# Side-chain swaps in a minibinder against a Staphylococcus DUF1798 family protein

Target, the DUF1798 family protein: MQSAIEKLLDDLNHISLRYQQAREGHPFEFYEDIAPFVAQVDQDVASLNLYENQIQDLPYFNRQKFVRMQSLISELAISCHQSTTSKKIFIDRFKAVQHDLNYLIQNGGHKDV

Starting minibinder, 89 residues: MSELEADLEELEKLLEHPELFGLTPLEQLSEIIATYMGVIKWQKRGGKMTPKNKKRYKKILKLMQEFYNQFMVELEKKEKKEEGEEENQ

Folding the sequences together gives this model.
């Protein structure tokens, strides 16, 4: 589980960089730039499904929060490519997901095994 | 059915008959992209399309671009509405 979460934190770093590039006017191309990146992030998000029961048993989480975190990551991976994406909305969602992933790093390992 | 033709059929269903799936627009876009990347990987492994399937694929690419463009338009509208509601509160 830890390596899957670390990959998603790395994905968030790339999402942030792409958003900065979009705001600076970089013209992302759908087939060569956006689609491969989104596909990789979506695969990384889906990799957490293996740990769904462990994550749902954590005090901070339930099924709704887990699904919402996954949905927010996938949405950020798309919206970061558009310069007109609201900075406030982007940053609020980014920080929420980052907080959730950091919680999982600190509390979500298989320490009990 | 070949690996390619299964992916092309899936893309056609996702783009032309989305009602068959019950997906949110975000889930639909994610499935479209994942299936498209399957075609790309197949091509990188040396896959070659017949002329019939090339025509089919070209139409799919056009529909994918149209869907993506509309998705981003709707996303922008939703975000502007949310910002306007916050300012009024």
């Amino acid at each position: 589980m830890q390596s899957a979460i670390e990959k998603l934190l790395d994905d968030l770093n790339h999402i942030s960089l792409r958003y900065q590039q979009a705001r600076e006017g970089h013209p992302f191309e759908f087939y060569e730039d956006i689609a491969p990146f989104v596909a990789q992030v979506d695969q990384d998000v889906a990799s957490l499904n293996l740990y769904e029961n462990q994550i749902q048993d954590l005090p901070y989480f339930n099924r709704q929060k887990f699904v919402r975190m996954q949905s927010l990551i996938s949405e950020l991976a798309i919206s970061c490519h558009q310069s007109t994406t609201s900075k406030k909305i982007f940053i609020d969602r980014f920080k929420a997901v980052q907080h959730d992933l950091n919680y999982l790093i600190q509390n979500g390992g298989h320490k009990d095994v | 059915m070949s690996e390619l033709e299964a992916d092309l059929e899936e893309l056609e269903k996702l783009l032309e008959h989305p009602e068959l799936f019950g997906l949110t627009p975000l889930e639909q876009l994610s499935e479209i992209i994942a299936t498209y990347m399957g075609v790309i990987k197949w091509q990188k492994r040396g896959g070659k399309m017949t002329p019939k399937n090339k025509k089919r694929y070209k139409k799919i690419l056009k529909l994918m671009q149209e869907f993506y463009n509309q998705f981003m338009v709707e996303l922008e509208k939703k975000e502007k509405k949310e910002e306007g509601e916050e300012e009024n509160q």

The site is mostly helical. The binder's second helix meets the target around Ala35 to Asp42 and Ser74 to Ile78. Its third helix runs from the target's aromatic loop residues Phe30 and Tyr31, past a polar loop at Gln82 to Ser86, to Lys88 and Arg93.

Structures and binding effects here are a prediction model's presumably sensible guesses, and none is measured. Every swap is in the binder, and each mutant is compared with the parent, the best design so far.

## Tyr36 to Trp, Phe71 to Met

Binder Tyr36 rests against target Tyr31 and Ala35, and binder Phe71 against target Ile78. The double mutant underperforms in silico and is dropped. Trp36 stays on target Tyr31 and hydrogen-bonds to its backbone, but leaves Ala35. Met71 still meets target Ile78, while binder Leu75 loses target Ser79. The original rings may fit better, though neither swap can be blamed alone.

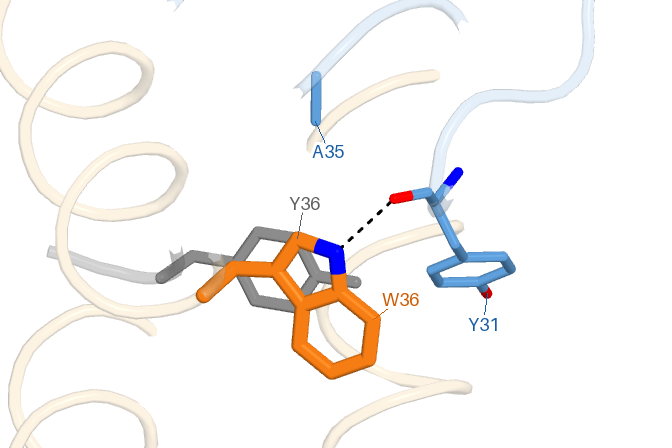
Tyr36 to Trp, with the old side chain gray, the new one orange, and target Tyr31 and Ala35 blue. Throughout, dashed lines are the polar contacts of just the one model drawn; the text counts only contacts that most of the models share.

## Asn69 to Glu

Asn69, in the third helix, has no lasting contact with the target. Predicted binding is essentially unchanged, and the parent stays. Glutamate finds no partner either, which probably explains why the added charge matters little.

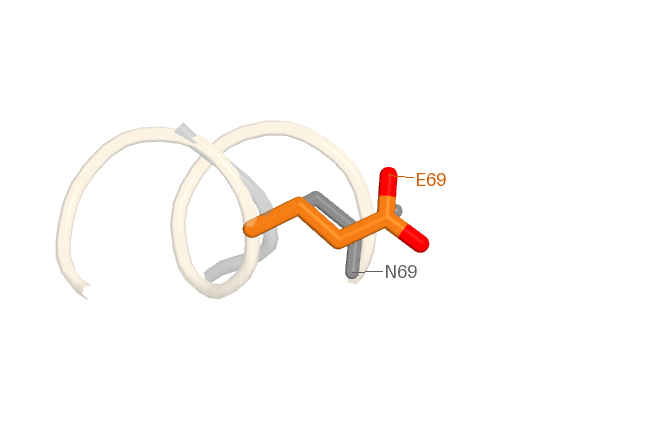
Asn69 to Glu, with no target residue near enough to draw.

## Thr24 to Asn, Glu31 to Lys

Binder Thr24 lies in a loop and Glu31 in the second helix, neither engaging the target. The mutant comes out level with the parent and is not kept. Both new residues stay off the interface, so even a charge reversal seems tolerable here.

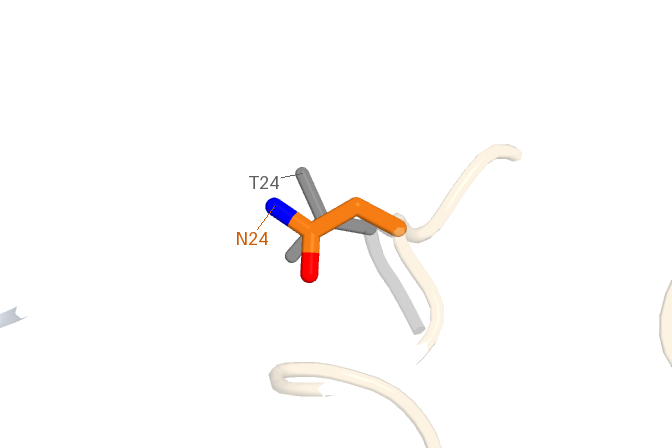
Thr24 to Asn, with no target residue in range.

## Glu76 to Asn, Glu79 to His

In the third helix, Glu76 touches and hydrogen-bonds to target Thr84. Glu79 lies against target Thr85 and Ile89 and bonds to the backbone of Ser86. The predicted effect is positive, and this mutant becomes the parent.

Asn76 preserves the link to target Thr84. His79 stays on target Ile89 but now hydrogen-bonds to Glu75 and Arg93. Histidine can both donate and accept a hydrogen bond, which may suit a spot between an acid and a base, although the swaps are not tested separately. Elsewhere, binder Tyr68 gains a hydrogen bond to target Gln82, binder Leu75 leaves target Ser79, and binder Glu86 nears the like-charged target Asp92.

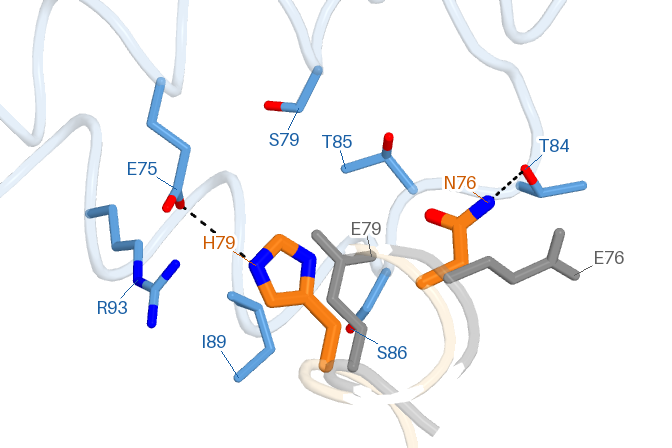
Glu76 to Asn and Glu79 to His, among target residues including Glu75, Thr84, Ser86, Ile89 and Arg93.

## Ile33 to Lys, Glu83 to Ala

Ile33, in the second helix, nestles among target Phe30, Ala35, Val38 and Ala39. Glu83, in the third, hydrogen-bonds to target Ser86. The mutant is strongly disfavored by the calculation and is discarded. It has no reliable bound arrangement, so new contacts cannot be read. Burying lysine's charge in a nonpolar patch is the likeliest cause, but removing the glutamate's hydrogen bond may contribute.

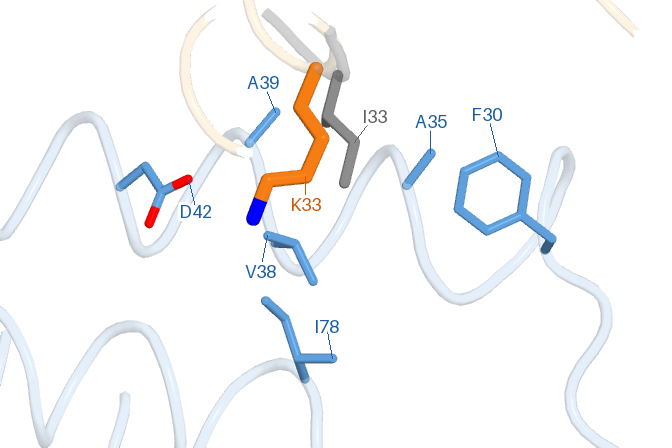
Ile33 to Lys, overlaid on the parent's pose, with target Phe30, Ala35, Val38, Ala39, Asp42 and Ile78.

## Tyr36 to Arg

The binder's Tyr36 ring covers target Tyr31 and Ala35. With arginine, predicted binding is weaker, so tyrosine stays. Arg36 touches target Tyr31, bonds to its backbone and forms a salt bridge with Glu32. Binder Gln65, Met72 and Glu83 also gain contacts, but Ile33 loses target Phe30. Like tryptophan earlier, arginine gives up target Ala35, suggesting that nonpolar fit here outweighs added polar bonds.

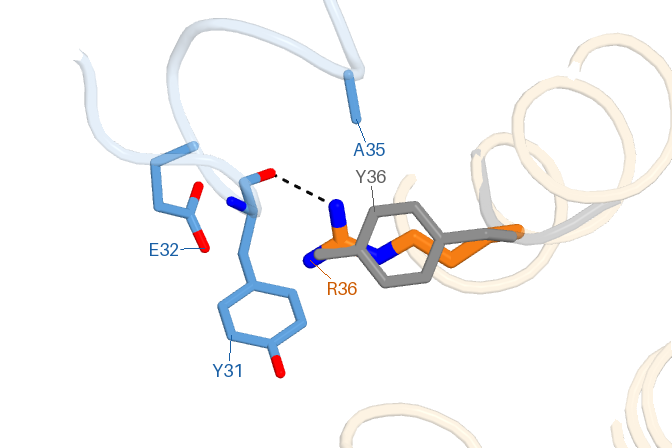
Tyr36 to Arg beside target Tyr31, Glu32 and Ala35.

## Gln65 to Glu

In the parent's third helix, Gln65 only grazes target Phe30 and Tyr31. The predicted effect is neutral, and the swap is not kept. Glu65 just brushes target Tyr31, while binder Met72 picks up target Ser79. So marginal a position probably contributes little with either side chain.

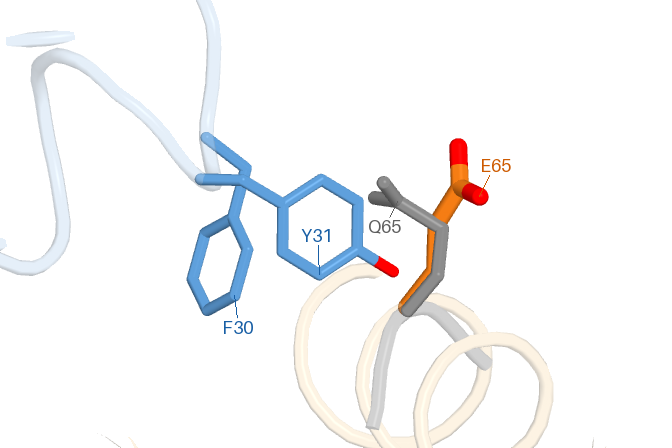
Gln65 to Glu beside target Phe30 and Tyr31.

## Glu82 to Asp

Binder Glu82, late in the third helix, forms a salt bridge with target Arg93. The mutant roughly matches the parent in silico and does not replace it. Asp82 holds the same bridge, and binder Glu83 gains contact with target Ile89. The shorter acid apparently reaches far enough.

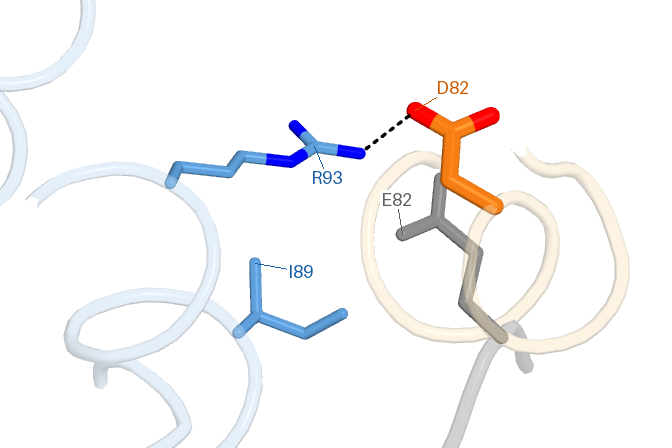
Glu82 to Asp with target Ile89 and Arg93.

## Tyr68 to Phe, His79 to Ile

Binder Tyr68 lies on target Phe30 and Ile34 and hydrogen-bonds to Gln82. Binder His79 links target Glu75 and Arg93 while touching Ile89. This mutant is expected to be a weaker binder and is dropped.

Phe68 keeps the ring contacts and Ile79 sits against target Ser86 and Ile89, but neither side chain can hydrogen-bond. That loss plausibly outweighs new packing by binder Met72 and Leu75 and a salt bridge from binder Lys78 to target Glu75. How the cost divides between the swaps is unknown.

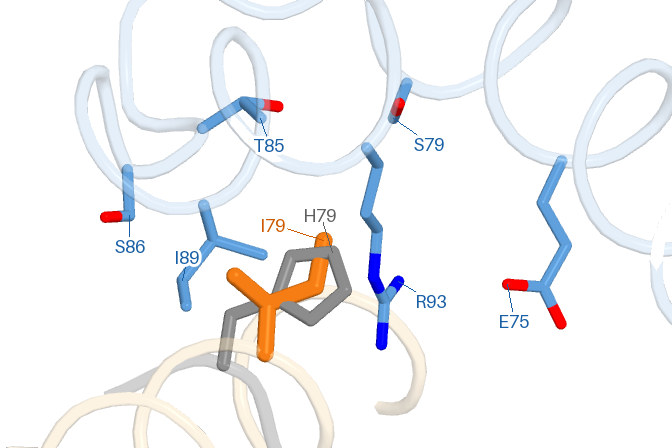
His79 to Ile among target Glu75, Ser79, Thr85, Ser86, Ile89 and Arg93.

## Met72 to Ile

Met72, midway along the third helix, leans on target Gln82. The mutant outperforms the parent in silico and takes its place. Ile72 meets the same glutamine, and binder Glu83 now touches target Ile89. That gain also appears with Glu82 to Asp, without benefit, so the contacts do not explain the result. Perhaps the stiffer, branched side chain sits more snugly.

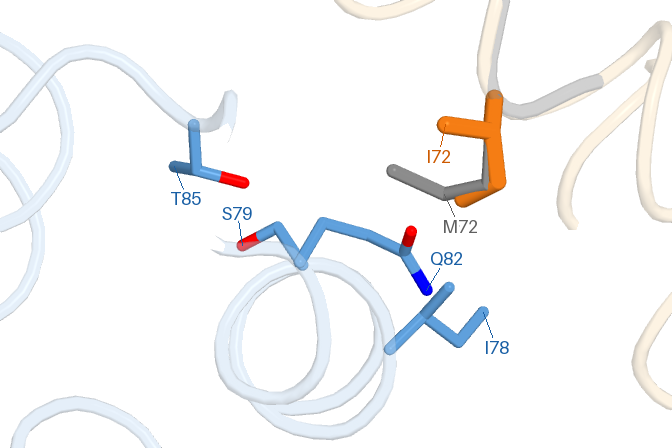
Met72 to Ile with target Ile78, Ser79, Gln82 and Thr85.

## Gln28 to Arg, Glu74 to Asp

Neither Gln28 in the second helix nor Glu74 in the third touches the target consistently. The calculation shows no real preference, and the parent stands. Arg28 and Asp74 likewise lack target partners and presumably face solvent.

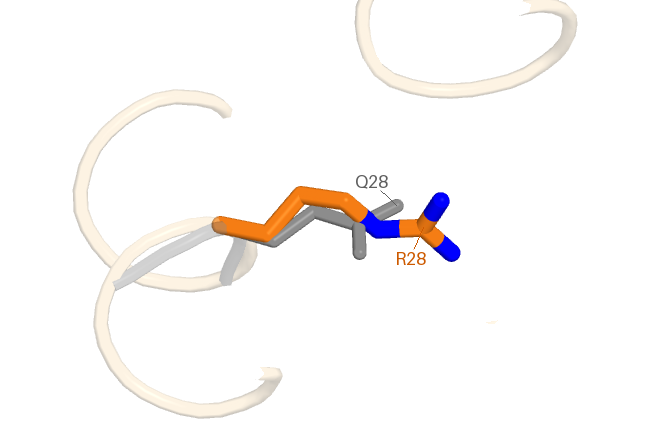
Gln28 to Arg, with no target residue close enough to show.

## Glu87 to Asp

Glu87, near the binder's C terminus, makes no stable target contact. Predicted binding holds about steady, and the swap is set aside. Aspartate keeps the charge and stays equally unengaged, so the interface probably registers little change.

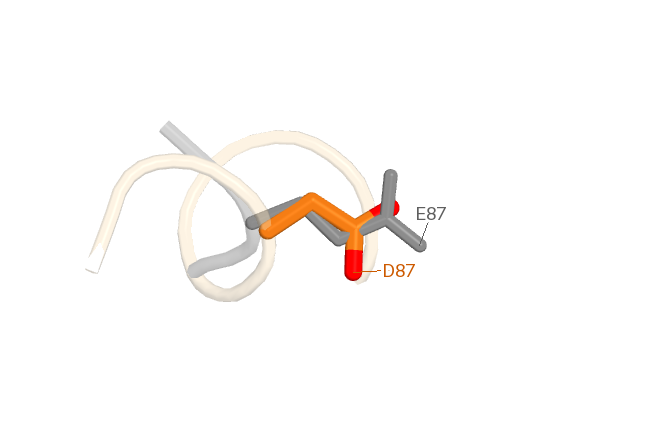
Glu87 to Asp, with no target residue nearby.

## Thr50 to Ser

Thr50 sits in a binder loop outside the interface. The mutant performs much like the parent in silico and is not adopted. Ser50 also lacks a target contact, and the missing methyl group seems dispensable.

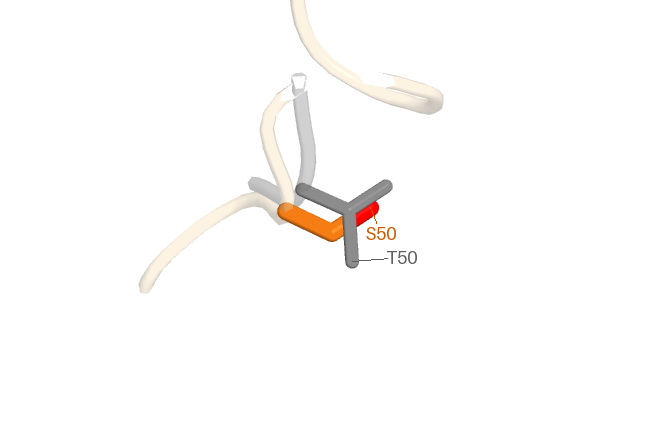
Thr50 to Ser, with no target residue within drawing distance.

## Ser30 to Thr, Glu86 to Ser

Binder Ser30 hydrogen-bonds to target Asp42. Binder Glu86 forms a salt bridge with target Lys88 but lies near Asp92. The net predicted effect is negligible, so the parent remains. Thr30 keeps the hydrogen bond and adds packing against target Asp42, while binder Ser86 disengages. Losing an attraction and a repulsion together may balance out, or the swaps may offset each other.

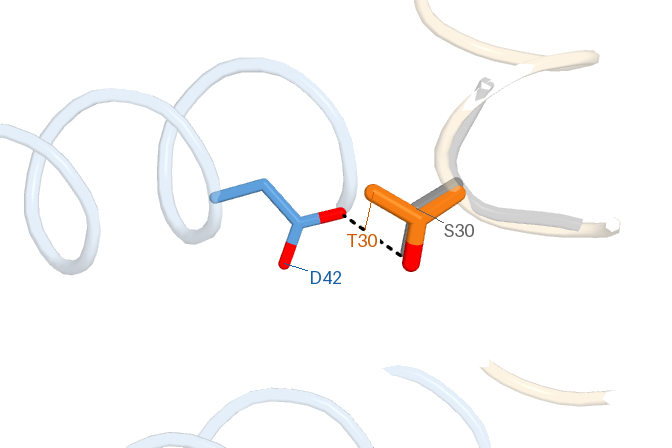
Ser30 to Thr beside target Asp42.

## Met37 to Lys

Met37, in the second helix, rests on target Pro36. Predicted binding is far weaker with lysine, and the mutant is rejected. Lys37 leaves the proline and hydrogen-bonds to target Gln43. The side chains are similar in length, so the likely cost is trading hydrophobic cover for a charged group whose hydrogen bond must compete with water.

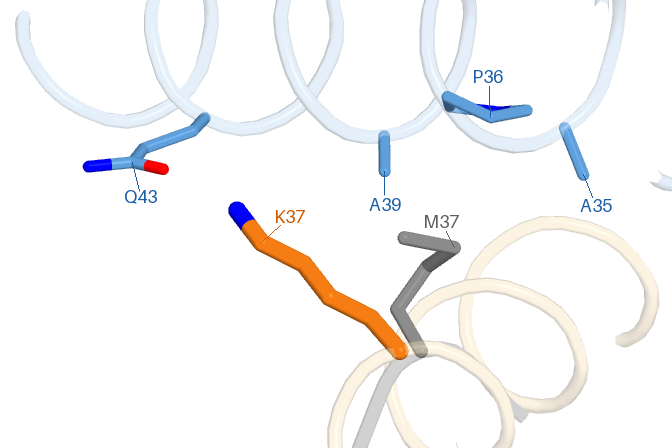
Met37 to Lys with target Ala35, Pro36, Ala39 and Gln43.

## Ile40 to Val

Binder Ile40, a helical turn beyond Met37, has no persistent target contact. The swap is neither favored nor disfavored by the calculation, and isoleucine stays. Val40 makes no steady contact either, suggesting that this position lies beyond the hydrophobic footprint.

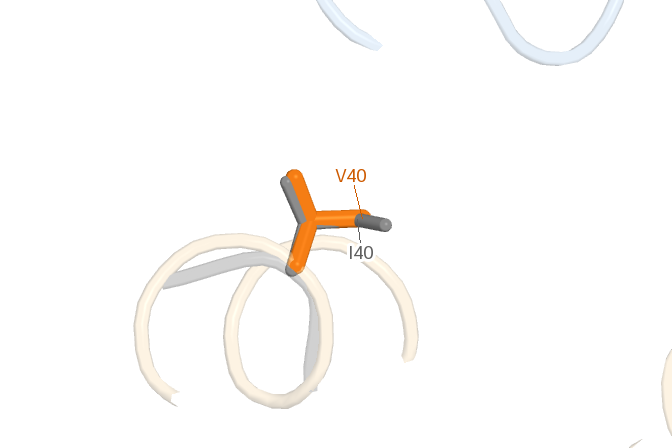
Ile40 to Val, with no target residue near enough to appear.

## Leu26 to Tyr, Leu29 to Arg

Early in the second helix, Leu26 fits against target Ser71, Ser74 and Glu75, and binder Leu29 against target Ile78. The predicted effect is strongly negative, and both leucines stay. The mutant cannot be placed on the target with confidence. Tyrosine may be too bulky, or arginine too polar for target Ile78, and the paired swap cannot distinguish these.

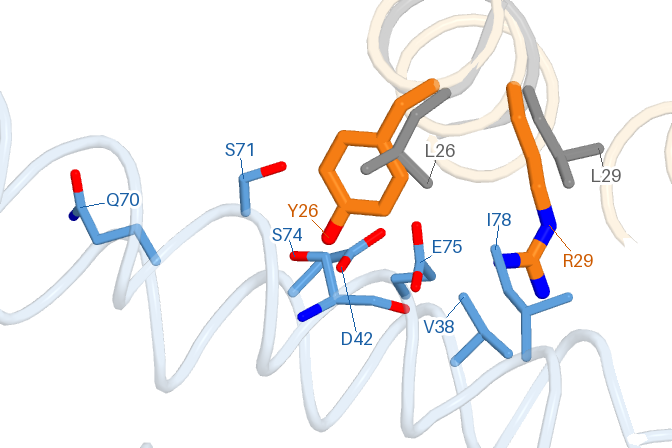
Leu26 to Tyr and Leu29 to Arg, overlaid on the parent's pose, with target residues including Ser71, Ser74, Glu75 and Ile78.

## The resulting design

The best design carries Met72 to Ile, Glu76 to Asn and Glu79 to His. It is expected to be a far stronger binder than the start, and its interface is predicted with confidence.

Final sequence: MSELEADLEELEKLLEHPELFGLTPLEQLSEIIATYMGVIKWQKRGGKMTPKNKKRYKKILKLMQEFYNQFIVELNKKHKKEEGEEENQ

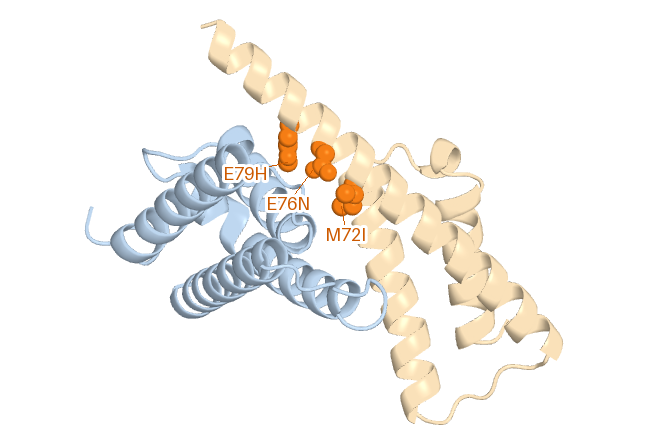
The final complex, with the target pale blue, the binder pale orange, and side chains that differ from the start as orange spheres.

## What this target wants

The predictions favor a nonpolar face on the binder's second helix: Leu26 near target Ser74, Leu29 on target Ile78, Ile33 between target Phe30 and Val38, and Met37 on target Pro36. Every mutant that puts a positive charge among these positions fares far worse, though only Met37 to Lys is tested alone. At binder position 36, tyrosine is preferred, apparently because it covers both target Tyr31 and Ala35. At position 30, either serine or threonine supplies a hydroxyl for target Asp42.

Along the third helix, the favored design has aromatic Tyr68 on target Phe30, Phe71 on target Ile78, and branched Ile72 on target Gln82. It then turns polar, with Asn76 bonding to target Thr84, His79 bridging target Glu75 and Arg93, and an acid of either length at position 82 for that arginine. Removing the hydrogen-bonding groups of binder Tyr68 and His79 together is disfavored.

Swaps outside the interface change little. Within it, the predictions favor matching the target's polar groups while keeping the hydrophobic patch covered, and they disfavor giving up that cover for an extra hydrogen bond or salt bridge.